Q: The target is a Streptomyces protein of the pyridoxamine 5'-phosphate oxidase family: MVQNNAFRALDRQECIGLLAKVPVGRVVYTRQALPAVLPVNFALDTDASVLLCTSATSDLVRAIDGSVVAFEGDEFDPVTRSGWSVVVTGRAAVVTDPAEHERLSRSGPGSWMPMRDEVFVRIASEVISGRELIGARAAL

The starting binder is a nanobody: QVQLQESGGGLVQAGGSLRLSCVASGRTFSTLVMVWFRQAPGKERKFVAAIGIGGTTYAESVKGRFTISRDNAKNTVHLQMNSLKPEDTAVYYCHSSDFRSGRSYWGKGTQVTVSS

Backbone model:
């Protein structure tokens, strides 16, 4: 157990609200029996599942489709030494339902050019947890 | 370029109602998830409600009083706020992000003031 009076455990709704504020997080997965970490753009759905858009031929898709992974988002202010970290853990799967794929394909700015081989990956929110680092004495 | 514009804020007595709107402008804009946040004076911006593909979710403090809805034909998201309380006083922001580019879009905010 780490004793730090500045840390606070976050509930599910707090985790969702914090993740919704940031556009980039990190997928933590297993590659060749070793941990790997990859920064990714993402969106958070209302059930706290994590949505990724990438290439069908990417090494990421091959490594994570059908596997349990973690996704981590955070924000840290080095001046106040305060911030938060949220982890979503769950099964990653390529979106194969044609209606869902079509809805995801239409999302985003209208002038944006999607990749021709784009796929969407959903990480289910089977476990969500988070911690807040409180900078109550942060003036350093 | 995508811009978000909130409207519908104002002064209302406790127990009253307001309906906020968030219109996305620019070229064709379709969002996967639209989120309302609010920021009280001197406080951090806090989650209020979100609407996405699979439905809606709400902060505990607003459940049963606020309803988020979307009109995709008009690129508009609404927040119906009923049974307003003084603690709902804040600037309300709508937010969306583009998971292809990683860009975040925030409106300028609309002030809601609930008098006791």
């Amino acid at each position: 157990m780490v004793q730090n009076n500045a840390f606070r455990a976050l509930d599910r709704q707090e985790c969702i609200g914090l993740l919704a504020k940031v556009p980039v997080g990190r997928v933590v997965y297993t590659r060749q029996a070793l941990p790997a970490v990859l920064p990714v753009n993402f969106a958070l759905d209302t059930d706290a599942s994590v949505l990724l858009c990438t290439s069908a031929t990417s090494d990421l898709v091959r490594a994570i489709d059908g596997s349990v992974v973690a996704f981590e988002g955070d924000e840290f202010d080095p001046v106040t030494r305060s911030g938060w970290s949220v982890v979503v853990t769950g099964r990653a799967a390529v979106v194969t339902d044609p209606a869902e794929h079509e809805r995801l394909s239409r999302s985003g700015p209208g002038s944006w050019m999607p990749m021709r081989d784009e796929v969407f990956v959903r990480i289910a929110s089977e476990v969500i947890s988070g911690r807040e680092l409180i900078g109550a004495r942060a003036a350093l | 370029q995508v811009q978000l514009q909130e409207s519908g804020g104002g002064l209302v007595q406790a127990g009253g109602s307001l309906r906020l709107s968030c219109v996305a402008s620019g070229r064709t804009f379709s969002t996967l998830v639209m989120v309302w946040f609010r920021q009280a004076p001197g406080k951090e911006r806090k989650f209020v409600a979100a609407i996405g593909i699979g439905g809606t979710t709400y902060a505990e403090s607003v459940k049963g009083r606020f309803t988020i809805s979307r009109d995709n034909a008009k690129n508009t998201v609404h927040l119906q706020m009923n049974s307003l309380k003084p603690e709902d006083t804040a600037v309300y922001y709508c937010h969306s992000s583009d998971f292809r580019s990683g860009r975040s879009y925030w409106g300028k905010g609309t002030q809601v003031t609930v008098s006791s």

Where do they meet?

A: The site spans the target's helix from Gln13 to Lys21, strand and loop residues from Asn41 to Cys53, the stretch from Arg103 to Pro114, and Glu118 and Phe120. Both chains are numbered sequentially, without antibody numbering. All structures and binding outcomes here are computational estimates, not measurements.

Q: The first step is S30E/R100S. The binder's Ser30, in CDR1, makes a backbone hydrogen bond with target Gly108. Arg100, in CDR3, pairs with target Glu118, rests on Cys53 and bonds to Asn41 and the backbones of Leu104, Ser105 and Ser107. What happens?

A: Predicted binding is far weaker, with no reliable pose. Serine lacks arginine's reach and charge, a likely cause, though Glu30 may contribute.

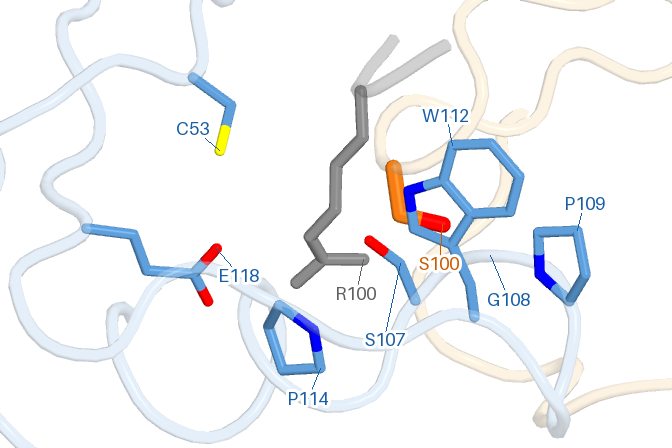
R100S overlaid on the earlier pose near Cys53, Ser107 and Glu118, with the old side chain gray, the new one orange and target residues blue. Throughout, dashed lines are the polar contacts of just the one model drawn; only those that persist from model to model count as bonds in the text.

Q: What about G54K/R100W? Gly54, in CDR2, only grazes target Asp45 and Thr46, while Arg100 holds its salt bridge.

A: The modelled interface deteriorates sharply, and the nanobody cannot be placed with confidence. Tryptophan is large but uncharged, so it presumably cannot replace arginine beside target Glu118.

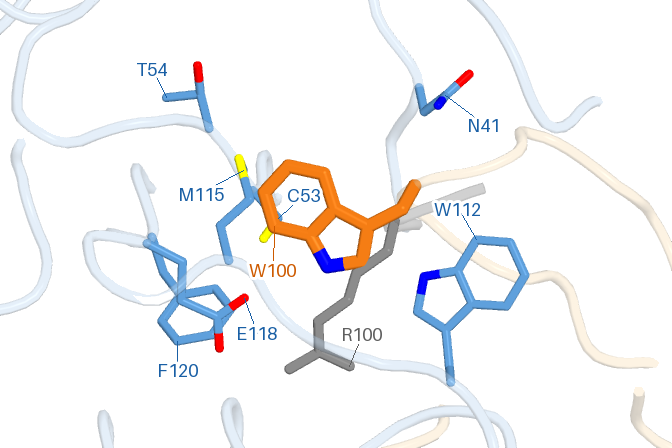
R100W overlaid on the earlier pose near target Cys53, Trp112 and Glu118.

Q: And V33L/I53L? Val33, in CDR1, brushes target Leu44 and Asp45; Ile53, in CDR2, lies against target Leu104.

A: Predicted affinity increases, making this the best design so far. Leu33 packs against target Leu44, Asp45 and Thr46, perhaps because it reaches further than valine. Leu53 meets target Arg103 and hydrogen-bonds through its backbone to Asp45, while the binder's Gly54 gains backbone bonds to Asp45 and Thr46. Either edit could be responsible.

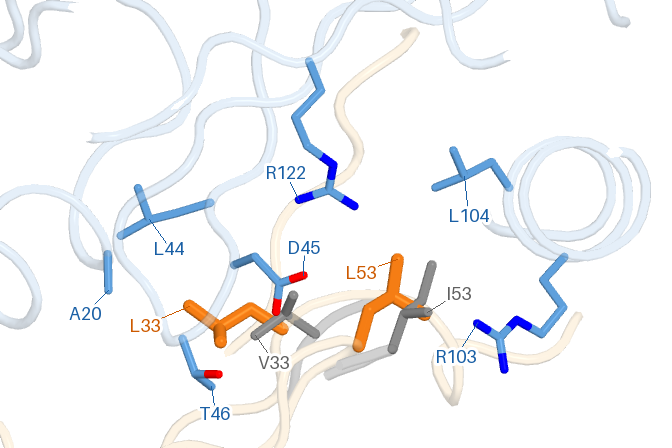
I53L and V33L with target Leu44, Asp45, Thr46 and Arg103.

Q: Next comes R27Y/T57L. Arg27, in CDR1, rests on target Pro109 and Gly110. Thr57, in CDR2, hydrogen-bonds to target Gln13 and touches Thr46.

A: The modelled interface improves, and both edits join the best design so far. Tyr27 stays on target Pro109, while Leu57 contacts Gln13, Ile16 and Thr46. Nonpolar contact with Ile16 may outweigh the lost hydrogen bond, and aromatic rings generally suit proline.

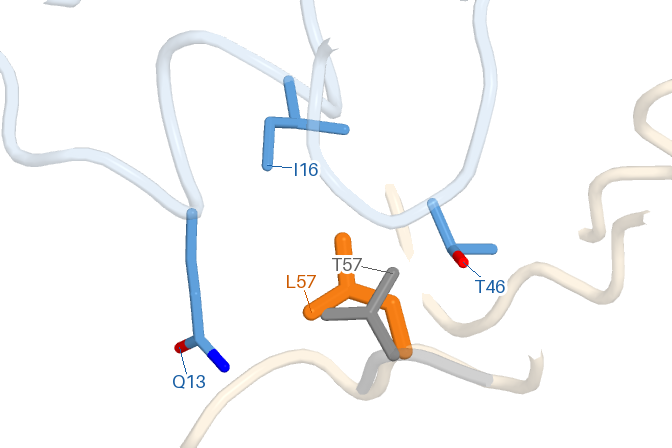
T57L with target Gln13, Ile16 and Thr46.

Q: How does L32A/A50V/S104G fare? Leu32, in CDR1, contacts target Ala43, Leu51, Leu104 and Ser107. Ala50 skims target Thr46, and the binder's Ser104 skims Lys21 and Pro23.

A: Predicted binding is much weaker. Ala32 only brushes target Ser107 and Gly108, Val50 meets Thr46, and Gly104 remains peripheral. Shortening residue 32 probably uncovers a hydrophobic patch, though CDR2 also loses contacts.

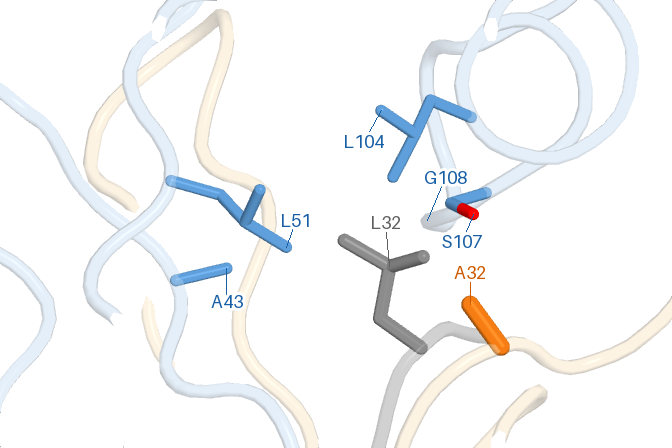
L32A with target Ala43, Leu51, Leu104 and Ser107.

Q: What of G52L/F99L? Gly52, in CDR2, is barely in contact with target Asp45 and Thr46. Phe99, in CDR3, nestles among target Phe42, Ala43, Leu51, Cys53 and Phe120.

A: Predicted affinity decreases steeply. Leu52 reaches target Thr46, but Leu99 misses Leu51, and the binder's Leu32 leaves its hydrophobic partners. Leucine may underfill the pocket at 99, or crowd CDR2 at 52.

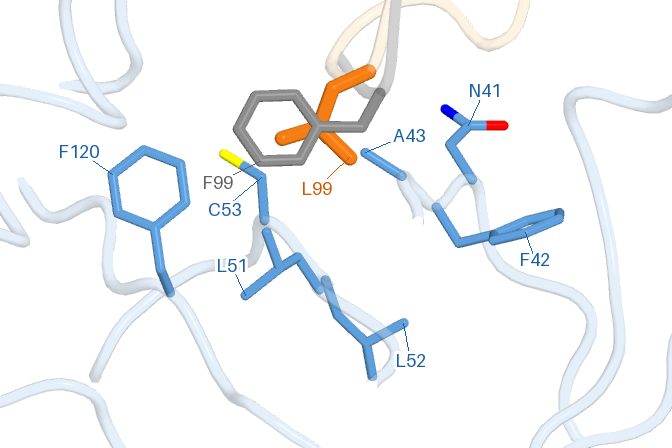
F99L with target Phe42, Ala43, Leu51, Cys53 and Phe120.

Q: And V35T/G52V? Val35 lightly touches target Ala20, and Gly52 lies beside Asp45 and Thr46.

A: This gives far weaker predicted binding. Thr35 has no lasting contact, Val52 presses on target Asp45, and the binder's Val2 loses Pro109. Position 52 may have little room for a side chain, although adding polarity at 35 could also hurt.

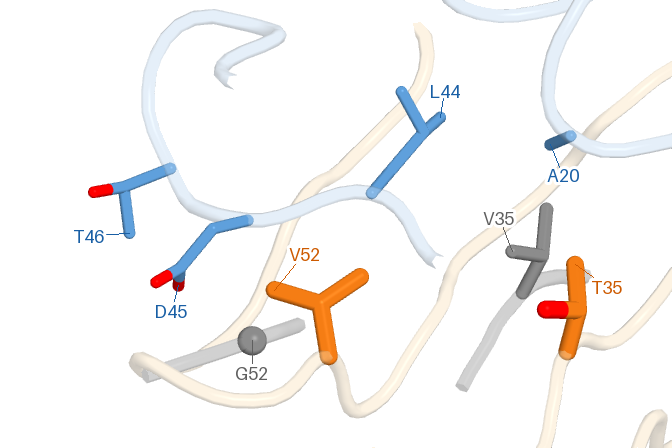
G52V and V35T with target Ala20, Asp45 and Thr46.

Q: The next step is S30Y/F99H. Ser30 now hydrogen-bonds with target Arg106 and Ser107, and Phe99 fills its pocket.

A: The modelled interface deteriorates. Tyr30 lies against target Arg106 without those bonds, and His99 keeps the pocket contacts except Leu51. Like leucine, histidine is smaller than phenylalanine, which may be the shared problem.

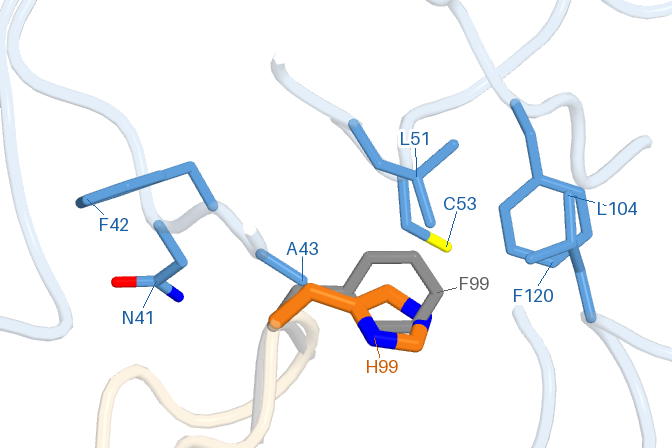
F99H with target Phe42, Leu51, Cys53 and Phe120.

Q: What does S97Y/R100K do? Ser97, in CDR3, grazes target Val22 and Pro23. Arg100 retains its bonding network and now also contacts target Gly110 and Ser111.

A: Predicted affinity decreases greatly. Tyr97 gains contact with target Pro23 and Phe42. Lys100 keeps the Glu118 salt bridge and the Ser105 bond, but loses those to Asn41, Leu104 and Ser107. Charge alone seems insufficient, since arginine's branched tip can donate more hydrogen bonds, but Tyr97 may share the blame.

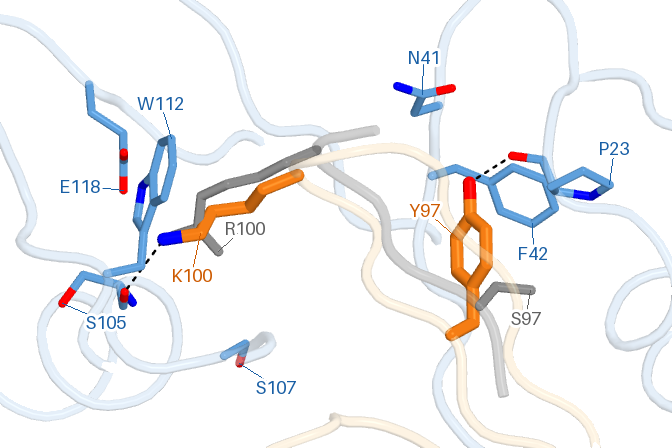
R100K and S97Y with target Pro23, Phe42, Ser105 and Glu118.

Q: And R100D/R103M? Arg100 pairs with target Glu118, while the binder's own Arg103, in CDR3, just reaches target Pro23.

A: Predicted binding is far weaker, and no dependable pose emerges. Aspartate would bring negative charge toward Glu118 and backbone oxygens, which probably repel it.

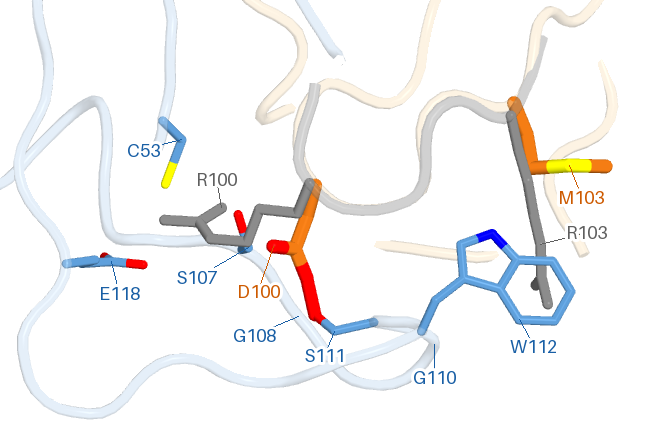
R100D and R103M with target Cys53, Ser107 and Glu118.

Q: What about S101G/G102R/R103K? These CDR3 residues make only glancing contacts: Ser101 with target Asn41, Gly102 with Pro23, Val24 and Asn41, and Arg103 with Pro23.

A: The modelled interface deteriorates markedly. Gly101 stays near target Asn41, while Arg102 and Lys103 find no steady partner. The contacts explain little; moving the glycine might disturb the loop that presents Phe99 and Arg100.

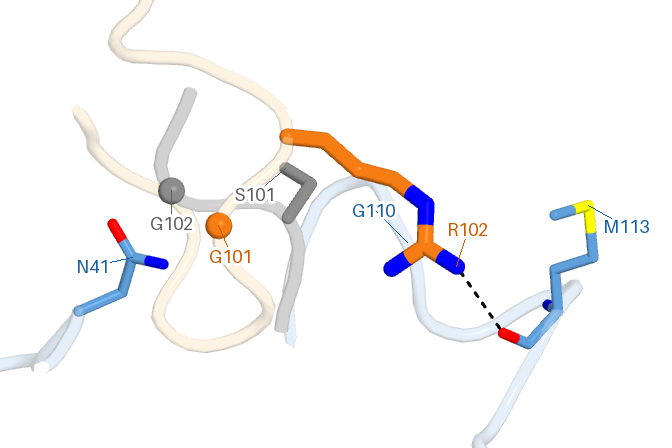
G102R and S101G near target Asn41, Gly110 and Met113, with the old binder overlaid on the new pose.

Q: Then L33V/R103L? Leu33 sits on target Leu44 and Asp45, and the binder's Arg103 skims Pro23.

A: Predicted affinity decreases. Both new residues keep those partners, though the binder's Leu32 loses target Leu51 and Leu104. The result fits the earlier gain with Leu33, without isolating it.

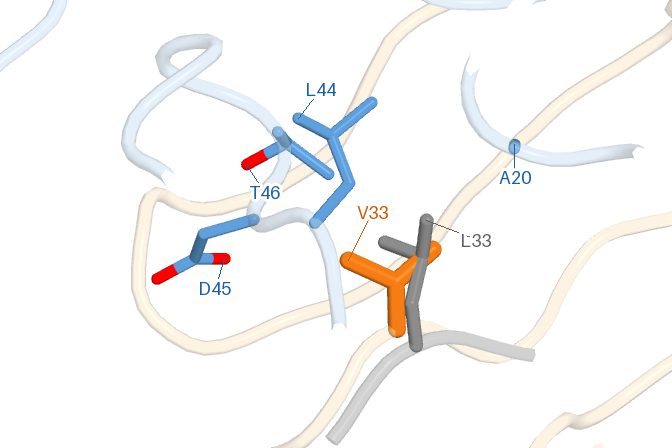
L33V with target Leu44, Asp45 and Thr46.

Q: How about S30I/T31I? Ser30 bonds to target Arg106 and Ser107, and Thr31 brushes Gly108.

A: Predicted binding is essentially unchanged, so the edits are not kept. Ile30 only grazes target Ser107, and Ile31 has no steady contact. Ser30's hydrogen bonds appear dispensable.

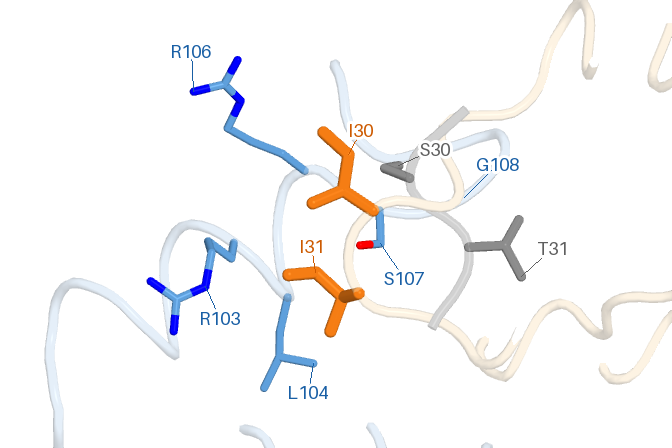
S30I and T31I with target Arg106, Ser107 and Gly108.

Q: And H95M/D98S/R100T? In CDR3, His95 bonds to the backbone of target Ala20, Asp98 rests on Pro109, and Arg100 bridges to Glu118.

A: Much weaker binding is predicted. Met95 touches target Ala20 without bonding, Ser98 stays on Pro109, and Thr100 keeps only Cys53. Losing arginine's network is the likeliest cause.

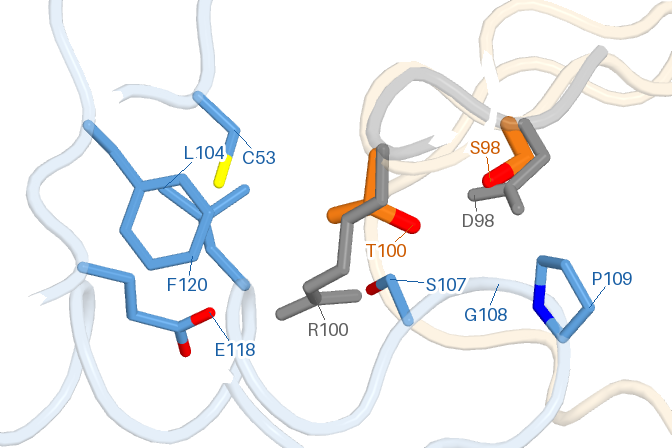
R100T and D98S with target Cys53, Pro109 and Glu118.

Q: What follows from R100I/S104N? Arg100 links the target's loop backbone to Glu118, and Ser104 skims target Lys21 and Pro23.

A: The modelled interface deteriorates severely. Asn104 bonds to target Lys21's backbone and packs against Pro23. Ile100 contacts Cys53 and Trp112 and keeps the backbone bond to Asn41, but nonpolar packing apparently cannot replace arginine's polar interactions.

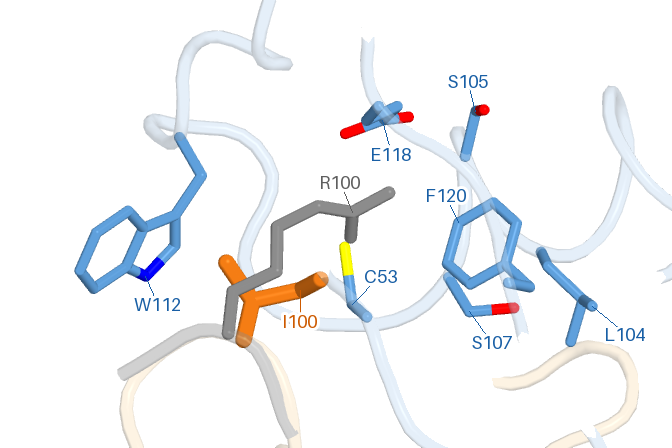
R100I with target Cys53, Trp112 and Glu118.

Q: Next is G54A/H95K/S101N. Gly54's backbone bonds to target Asp45, His95 bonds to Ala20, and Ser101 grazes Asn41.

A: Predicted binding is stronger, and all three edits enter the best design so far. Ala54 and Lys95 keep those bonds while adding contact with target Asp47 and Lys21, respectively; Asn101 still only grazes Asn41. The added packing plausibly helps. The binder's Leu32 loses target Ala43 and Leu51 here too, so that loss alone is unlikely to explain the earlier declines.

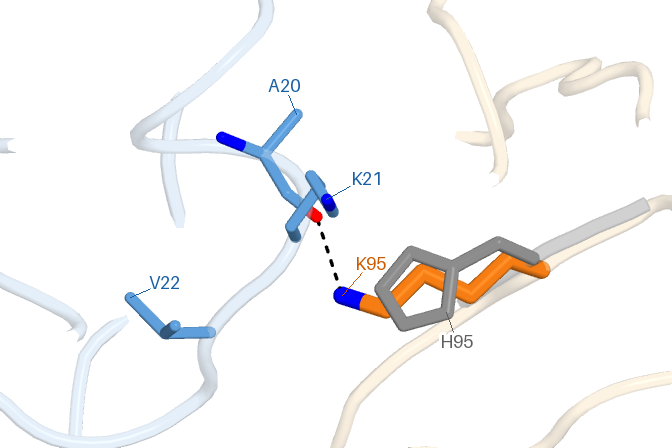
H95K with target Ala20, Lys21 and Val22.

Q: And G52D/A59V/R100T? Gly52 lies by target Asp45 and Thr46, Ala59 brushes Gln13, and Arg100 pairs with Glu118.

A: Predicted affinity decreases drastically, leaving no trustworthy pose. Threonine cannot form the salt bridge, and Asp52 may crowd or repel target Asp45.

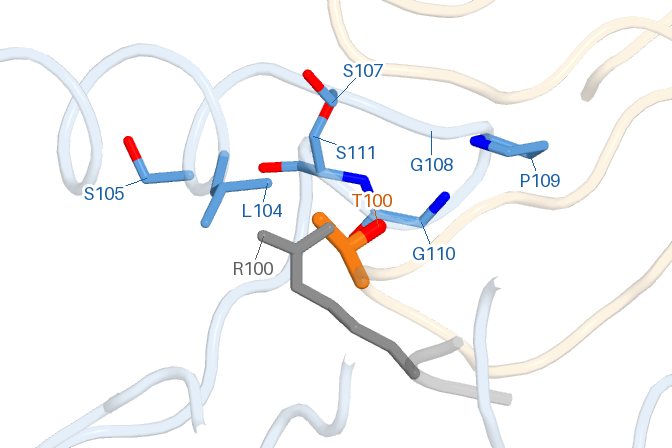
R100T overlaid on the earlier pose near target Ser105, Ser107 and Gly110.

Q: Which design is best overall?

A: The one carrying R27Y/V33L/I53L/G54A/T57L/H95K/S101N, with a confidently modelled interface and far stronger predicted binding than the start: QVQLQESGGGLVQAGGSLRLSCVASGYTFSTLLMVWFRQAPGKERKFVAAIGLAGTLYAESVKGRFTISRDNAKNTVHLQMNSLKPEDTAVYYCKSSDFRNGRSYWGKGTQVTVSS

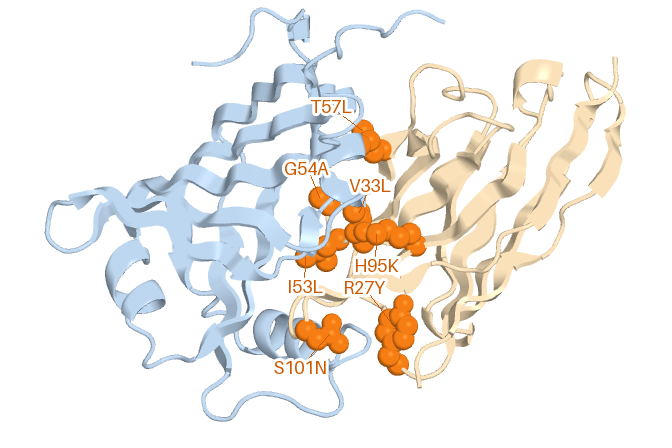
The final complex, with the target pale blue, the binder pale orange and side chains that differ from the start as orange spheres.

Q: What does this target want from a binder?

A: The predictions favor arginine at binder position 100, pairing with target Glu118 and bonding to the loop backbone, and phenylalanine at 99, filling the pocket around Leu51, Cys53 and Phe120. Around that core, they favor leucines at 32, 33, 53 and 57, tyrosine at 27 against target Pro109, alanine at 54 beside Asp47, and a long hydrogen-bond donor at 95 reaching Ala20. CDR2's backbone should stay close to target Asp45 and Thr46, while binder positions 30 and 31 look tolerant.

They disfavor replacing Arg100, even with lysine, shrinking Phe99 or Leu32, and adding a side chain at Gly52 or, less certainly, Gly102. Every step combines edits, so each single-position preference remains an inference.